# A minibinder for a Globicatella PTS EIIB domain

The target, a PTS EIIB type-1 domain-containing protein from Globicatella: MSSKEIAAEIISAVGKTNIKEVTHCATRIRFNVENKKIIAKSNIEALDVVKGTLILNNQFQVFIELSEIQSIYDAILEIVQ

The starting binder, 72 residues long: GSEEYEGFDSAKAFRPFATVMMRNMIEVMRQKGITDLNKYKDYFIRMDRAKNKGDINEFMRVLDELMEEVSQ

Predicted structure:
């Protein structure tokens, strides 16, 4: 899957209108969301590039294949801006 | 301040997750042409210890540090 397709799948699972902010660090993408309970985590974890998810610091965080994180983050910004 | 978590939603999967991330880090290092893994062994020792303790914060902190180091 392309970075755009992966980003679209993640955004669909998180819920585009559920997202208040997206940021990233070297190893993960972090979502501030309205409601963490509506996130379809299993759909995100089914993506090959996704290594895991967690809730940390009141954020939903997605661990992405380390070589792909920047391209996927950039694609996410194109969708949510 | 102290790190706050609402739990690892895959809490039973933390050790397998940490193992996958450590292997992913090794693959990234190989792709970058890093052959002297001994230079970075302390990072992997620290990650392995954090994994075995279930110390998610320490594990992620060390992984971030190593990724930043090898991305220079």
């Amino acid at each position: 899957m392309s970075s755009k397709e992966i980003a679209a799948e993640i955004i669909s699972a998180v819920g585009k209108t559920n997202i208040k902010e997206v940021t990233h660090c070297a190893t993960r993408i972090r979502f501030n969301v309205e409601n963490k309970k509506i996130i379809a985590k299993s759909n995100i974890e089914a993506l090959d590039v996704v290594k895991g998810t967690l809730i940390l610091n009141n954020q939903f965080q997605v661990f992405i294949e380390l070589s792909e994180i920047q391209s996927i983050y950039d694609a996410i910004l194109e969708i949510v801006q | 301040g102290s790190e706050e978590y609402e739990g690892f939603d895959s809490a039973k999967a933390f050790r397998p997750f940490a193992t996958v991330m450590m292997r992913n880090m090794i693959e990234v290092m190989r792709q970058k042409g890093i052959t002297d893994l001994n230079k970075y062994k302390d990072y992997f020792i620290r990650m392995d210890r954090a994994k075995n303790k279930g110390d998610i914060n320490e594990f992620m902190r060390v992984l971030d540090e190593l990724m930043e180091e090898v991305s220079q």

The site spans the target's strands, including K51 to L56 and F63, and extends to A26, T27 and R28 on one side and E65 and L66 on another. The binder meets it with an N-terminal loop and helices 1 and 3. Every structure and outcome here is a computer prediction, with no lab measurement behind it.

Mutations are always in the binder, and each design is built on, and compared with, the best so far: the working design.

## The N-terminal loop

The first design is E3->L + S10->T. Both positions are in the loop, where E3 has no lasting contact and S10 only grazes target T53. The predicted interaction keeps the strength of the starting binder. Neither new side chain engages the target, and neither is kept.

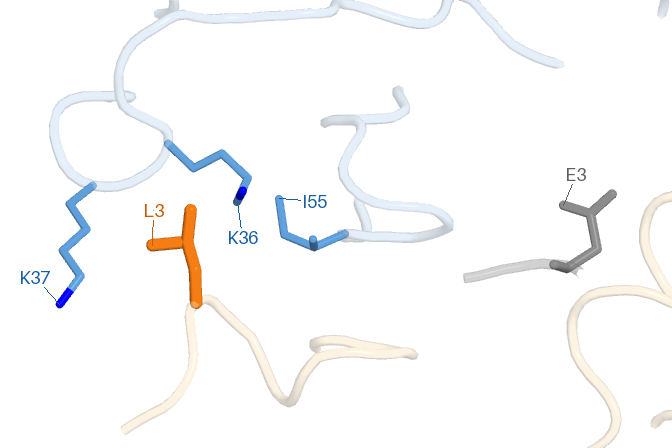
E3->L near target K36, K37 and I55, with the old binder laid onto the new pose; in close-ups, old side chains are gray, new ones orange and target residues blue. Only one of the repeated predictions is pictured each time, with dashes for its possible hydrogen bonds; the description keeps to bonds found in a majority of the models.

Y5->F removes the hydroxyl from a loop tyrosine that has no regular partner on the target. Predicted affinity holds steady. F5 just brushes target I55, and the hydroxyl seems to matter little. The tyrosine stays.

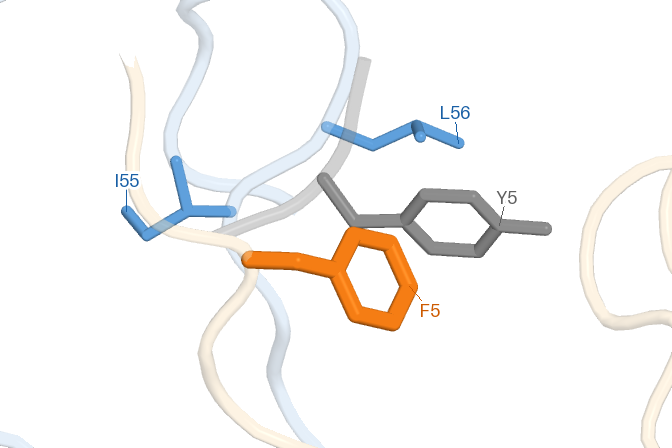
Y5->F beside target I55 and L56, with the old binder laid onto the new pose.

## Around target F63 and the helix surfaces

S2->N + A11->D + M60->I changes two residues that do not engage the target and one that does: M60, in helix 3, lies against target R28, L54, L56 and F63. This form is predicted to perform better and becomes the working design. N2 and D11 make no lasting contacts, while I60 keeps only target F63. A compact, less flexible hydrophobic residue may suit that ring, though the three mutations share the credit.

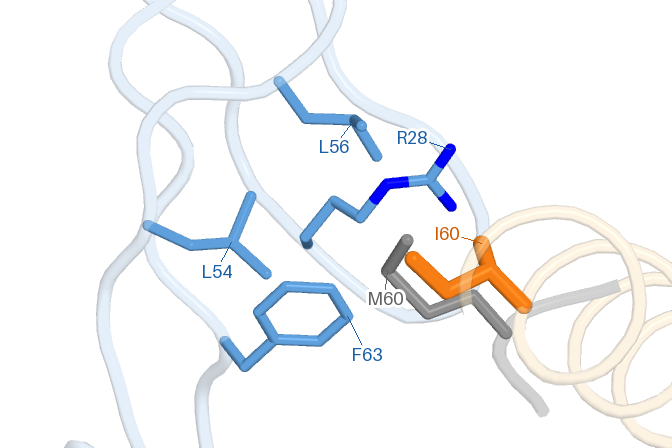
M60->I among target R28, L54, L56 and F63.

F17->Y adds a hydroxyl to a helix 1 ring that rests on target G52 and F63. The modelled interaction loses strength, and the binder can no longer be placed with confidence. Burying a hydroxyl without a hydrogen-bond partner is costly, which may be the trouble here. F17 stays.

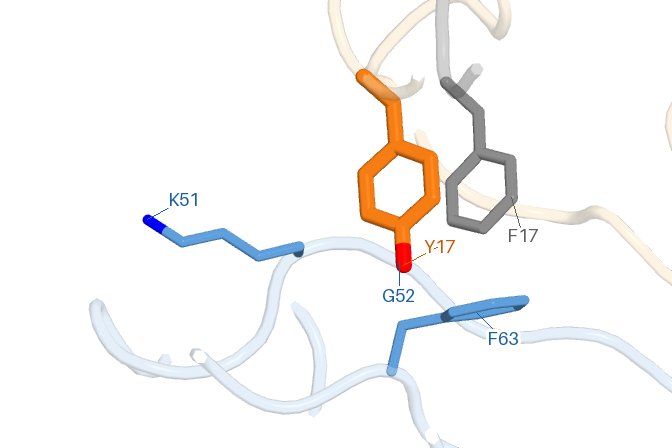
F17->Y with target K51, G52 and F63.

I45->D puts a charge on helix 2, at a position away from the target. Computed affinity is about the same. D45 is also out of reach, which probably explains the indifference, and it is not adopted.

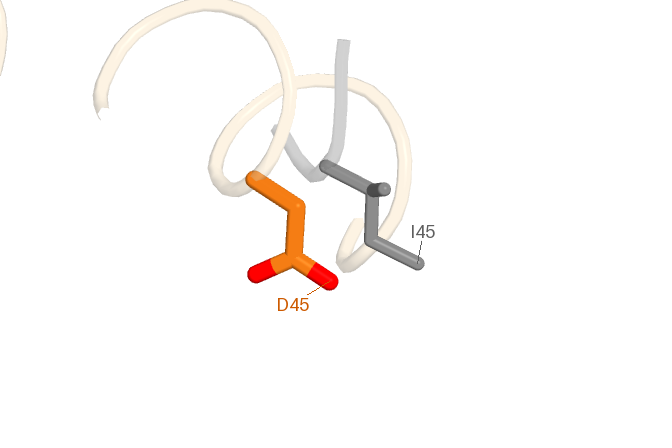
I45->D, with no target residue near enough to be drawn.

E27->N removes a charge from a helix 1 residue with no stable target contact. This form is predicted to perform on a par with the working design. N27 finds no partner either, and the glutamate remains.

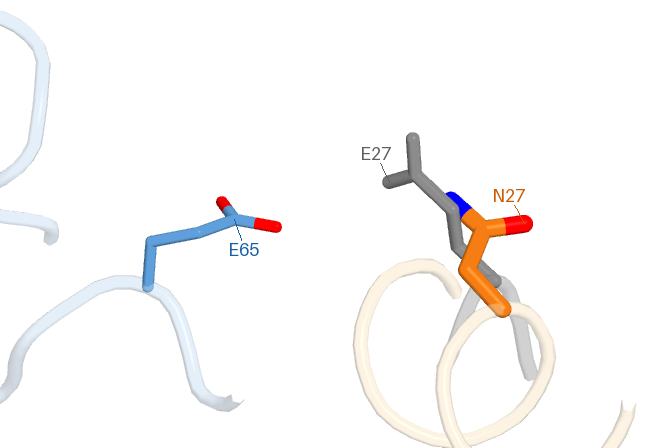
E27->N near target E65.

## Helix 3 and target A26 to R28

In N2->K + K12->Y + M67->L, only M67 starts at the interface, where it reaches from helix 3 to target A26, T27 and L66. The predicted interaction weakens, and no reliable binding pose emerges. Branched leucine may span that surface less well than flexible methionine, but the other mutations could also be responsible. All three are dropped.

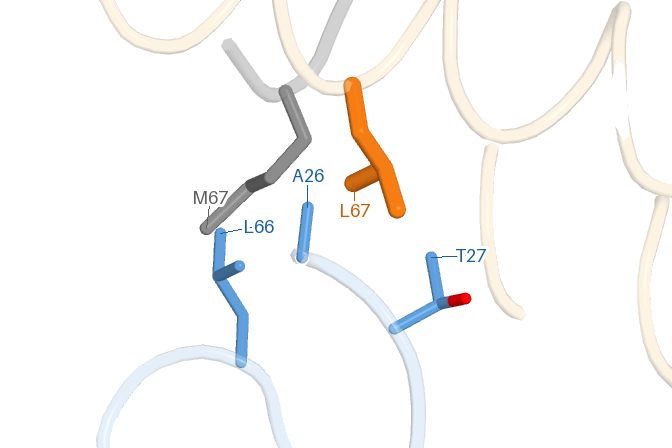
M67->L with target A26, T27 and L66.

Next is K12->A + F17->W + D64->N. K12 is free of the target, and F17 sits on target G52 and F63. D64, in helix 3, hydrogen-bonds to target T27 and forms a salt bridge with target R28. Predicted affinity goes down sharply, the binder's placement becomes uncertain, and the design is discarded. Tryptophan may crowd the site, and neutral asparagine cannot form a salt bridge; either could account for the loss.

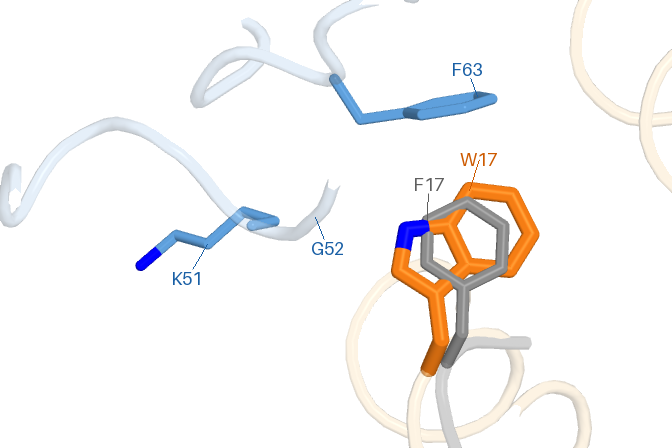
F17->W with target K51, G52 and F63.

L63->V + D64->A shortens two helix 3 neighbors: L63, which leans on target T27, and D64, the polar partner of target T27 and R28. This form is predicted to perform far worse, again without a trustworthy pose. Alanine cannot make the aspartate's side-chain bonds, and valine has less reach than leucine, so the pair probably loosens this whole corner. Neither is kept.

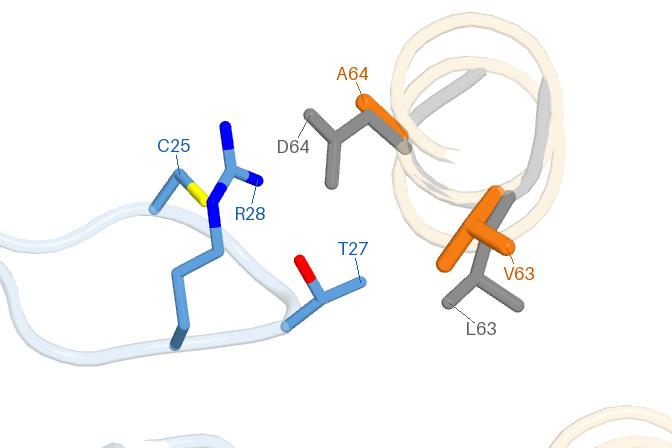
L63->V + D64->A with target C25, T27 and R28, the variant laid onto the earlier design's pose.

## The target's strand edge and L66

E4->G + N24->S + N57->L alters three parts of the binder. Loop residue E4 has no consistent contact, and N57 in helix 3 skims target L56. N24, in helix 1, hydrogen-bonds to target E65 and the backbone of target L66, and also rests against that leucine. The modelled interaction gains strength, making this the working design.

G4 now forms backbone-to-backbone hydrogen bonds with target N57 and N58, perhaps because glycine lets the loop bend into place. L57 settles against target L56, a natural hydrophobic pairing. S24 keeps the bond to target E65 and the contact with L66, but not the backbone bond. How much each mutation contributes is unresolved.

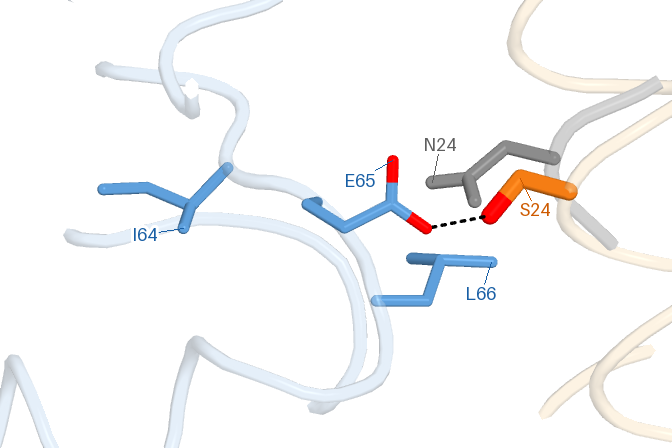
N24->S beside target I64, E65 and L66.

M25->V shortens a helix 1 side chain that lies on target L66. Predicted affinity goes up, and V25 is carried forward. The valine only grazes that leucine, but binder M67 gains a contact with it, while S24 loses its bond to target E65. A less sprawling side chain may leave room for the neighbors to settle around target L66.

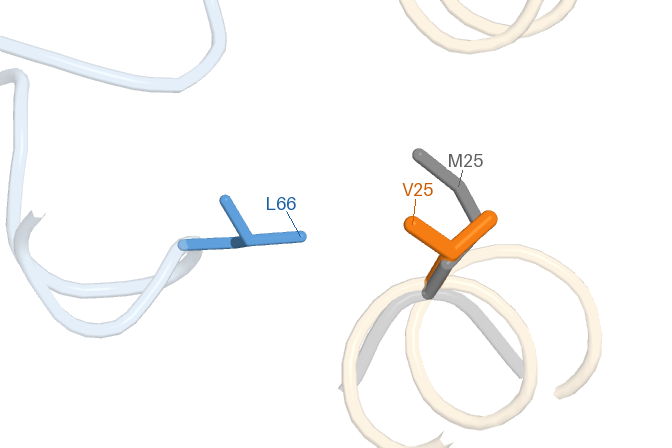
M25->V beside target L66.

V25->I adds one carbon to that lightly touching valine. This form is predicted to perform about as well as the working design. I25 meets target L66 more fully and S24 regains its bond to target E65, yet the added contacts bring no clear advantage. Either β-branched residue appears to fit, and valine stays.

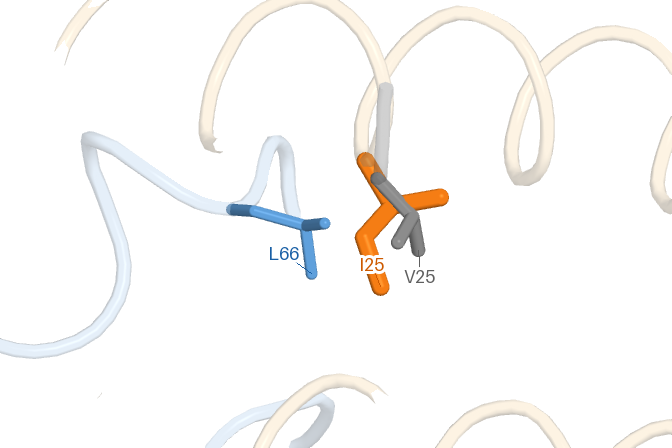
V25->I beside target L66.

## Across the binding face

G7->L + S24->M + D64->S changes a loop glycine that brushes target L54, the serine on target L66, and the aspartate bonded to target T27 and R28. The predicted interaction loses much of its strength, and the design is set aside. The binder adopts a different pose, in which none of the new residues holds a contact. Losing the salt bridge is a plausible cause, though added bulk at 7 or 24 could also displace the binder.

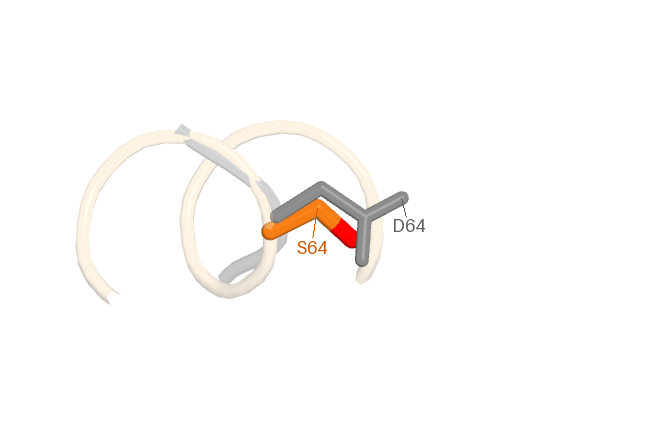
D64->S, with the old binder laid onto the new pose and no target residue near enough to be drawn.

I60->K replaces the isoleucine on target F63 with a positively charged residue. Computed affinity falls steeply, and no dependable pose is found. Lysine would bring its charge into a largely hydrophobic patch, close to the like charge of target R28, which probably explains the loss. I60 stays.

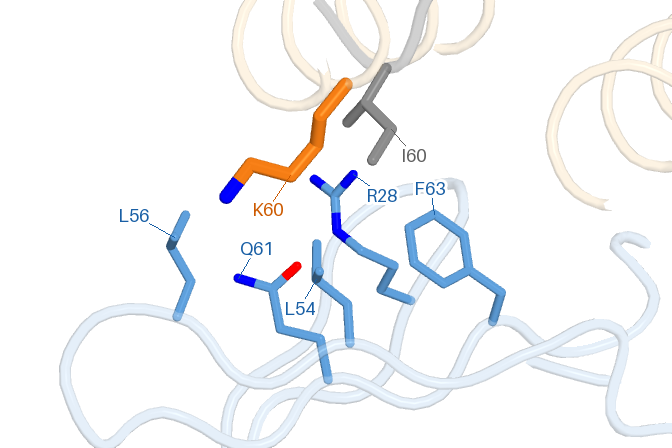
I60->K among target R28, L54, L56, Q61 and F63.

E3->I + V25->I + S71->F enlarges the hydrophobic surface at three positions that lightly touch target N57, L66 and A26, respectively. This form is predicted to perform worse and is not kept. I3 and F71 make no lasting contacts, and I25 still only skims target L66. Binder M21 gains target T27, but both it and V20 lose target K51, and M67 loses target L66. Since V25->I alone is neutral, the other mutations, or the combination, probably unsettle the fit.

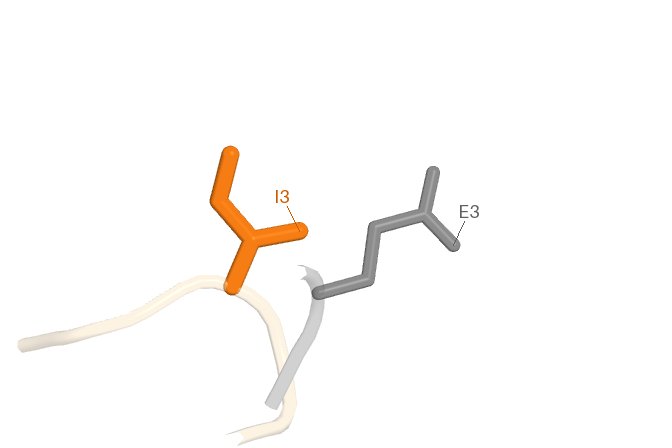
E3->I, with no target residue near enough to be drawn.

I60->W + D64->E puts larger residues at the contact with target F63 and at the bonds to target T27 and R28. The modelled interaction is far weaker, with no convincing pose, and both mutations are dropped. Glutamate preserves the charge but may carry it too far, and tryptophan may be too bulky. This design cannot separate the two effects.

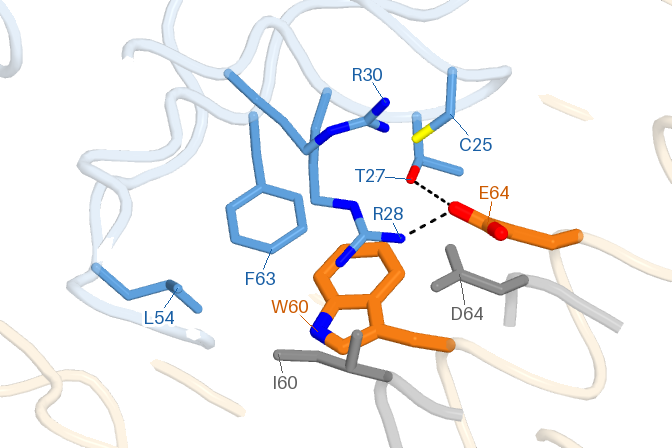
I60->W + D64->E with target C25, T27, R28, R30, L54 and F63.

## Near target L54, E65 and K51

E27->N + I56->T revisits the noncontacting helix 1 glutamate and changes a helix 3 isoleucine that grazes target L54. Predicted affinity rises, and both mutations enter the working design. T56 still grazes target L54, and N27 now brushes target E65. Binder M21 gains target F63, and S24 hydrogen-bonds to both target E65 and the L66 backbone, suggesting that helix 1 sits more snugly. The earlier neutral result for E27->N hints at a role for T56, but the binder has changed since then, so neither mutation can take sole credit.

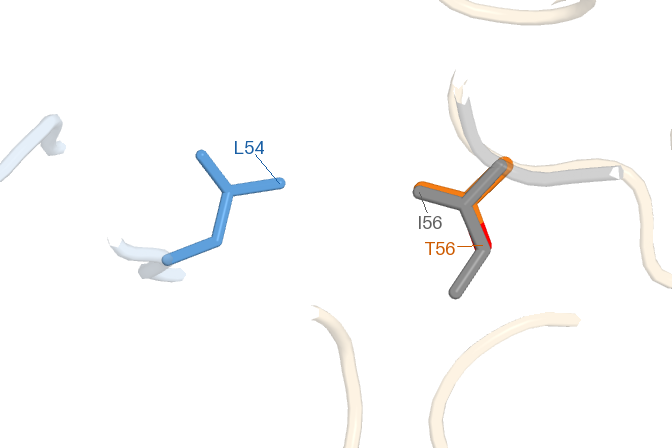
I56->T beside target L54.

V20->A trims a helix 1 residue that rests against target K51. This form is predicted to perform better and becomes the working design. A20 keeps the same partner, so the contacts do not explain the gain. Alanine favors helices more than valine does, and it may also allow a closer approach.

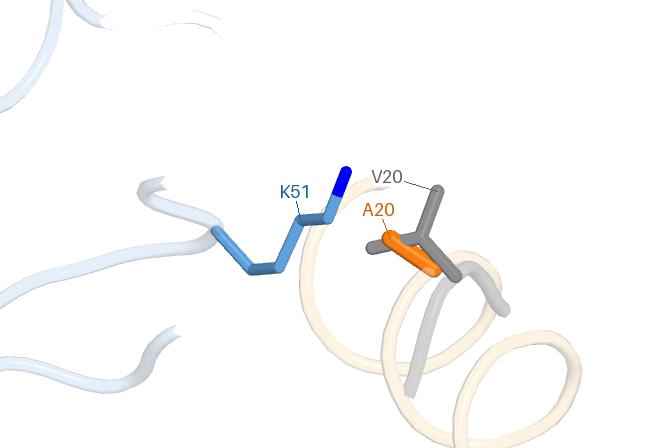
V20->A beside target K51.

## The whole interface

That last design is the best overall, with a confidently modelled interface and predicted binding far better than the starting binder's. It carries S2->N + E4->G + A11->D + V20->A + N24->S + M25->V + E27->N + I56->T + N57->L + M60->I.

Its sequence: GNEGYEGFDSDKAFRPFATAMMRSVINVMRQKGITDLNKYKDYFIRMDRAKNKGDTLEFIRVLDELMEEVSQ

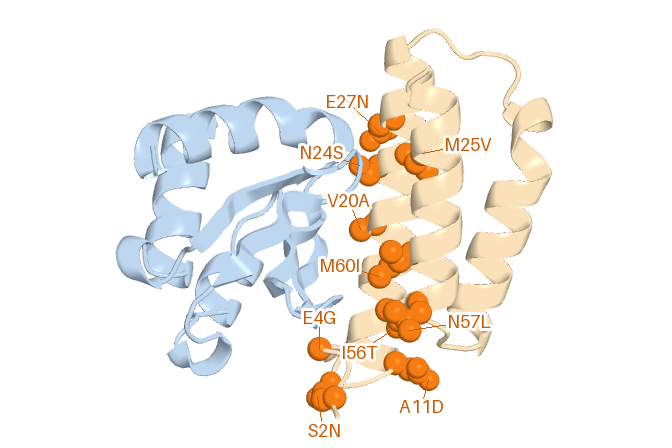
The final complex, with the target pale blue, the binder pale orange and side chains that differ from the start shown as orange spheres.

The predictions favor a hydrophobic center around target F63, made by binder F17, M21 and I60. Tyrosine at 17 and lysine at 60 each lower predicted affinity on their own, and tryptophan at either position appears only in much poorer designs.

Beside that center, they favor aspartate at binder position 64, bonded to target T27 and R28, with L63 and M67 covering the nearby surface. Every design that replaces D64 fares far worse, even with glutamate, although each also carries other mutations.

Along helix 1, the predictions favor modest side chains: alanine at 20 against target K51, serine at 24 to bond with target E65 and the L66 backbone, and valine or isoleucine at 25, joining V28 on target L66. In the binder's loop, G4 and E6 make backbone hydrogen bonds along target I55 to N58, while Y5 and F8 cover target L56 and L54. The changes to avoid are polar groups in the hydrophobic center, replacements for D64, and extra hydrophobic bulk at the fringes, which brings no predicted gain here.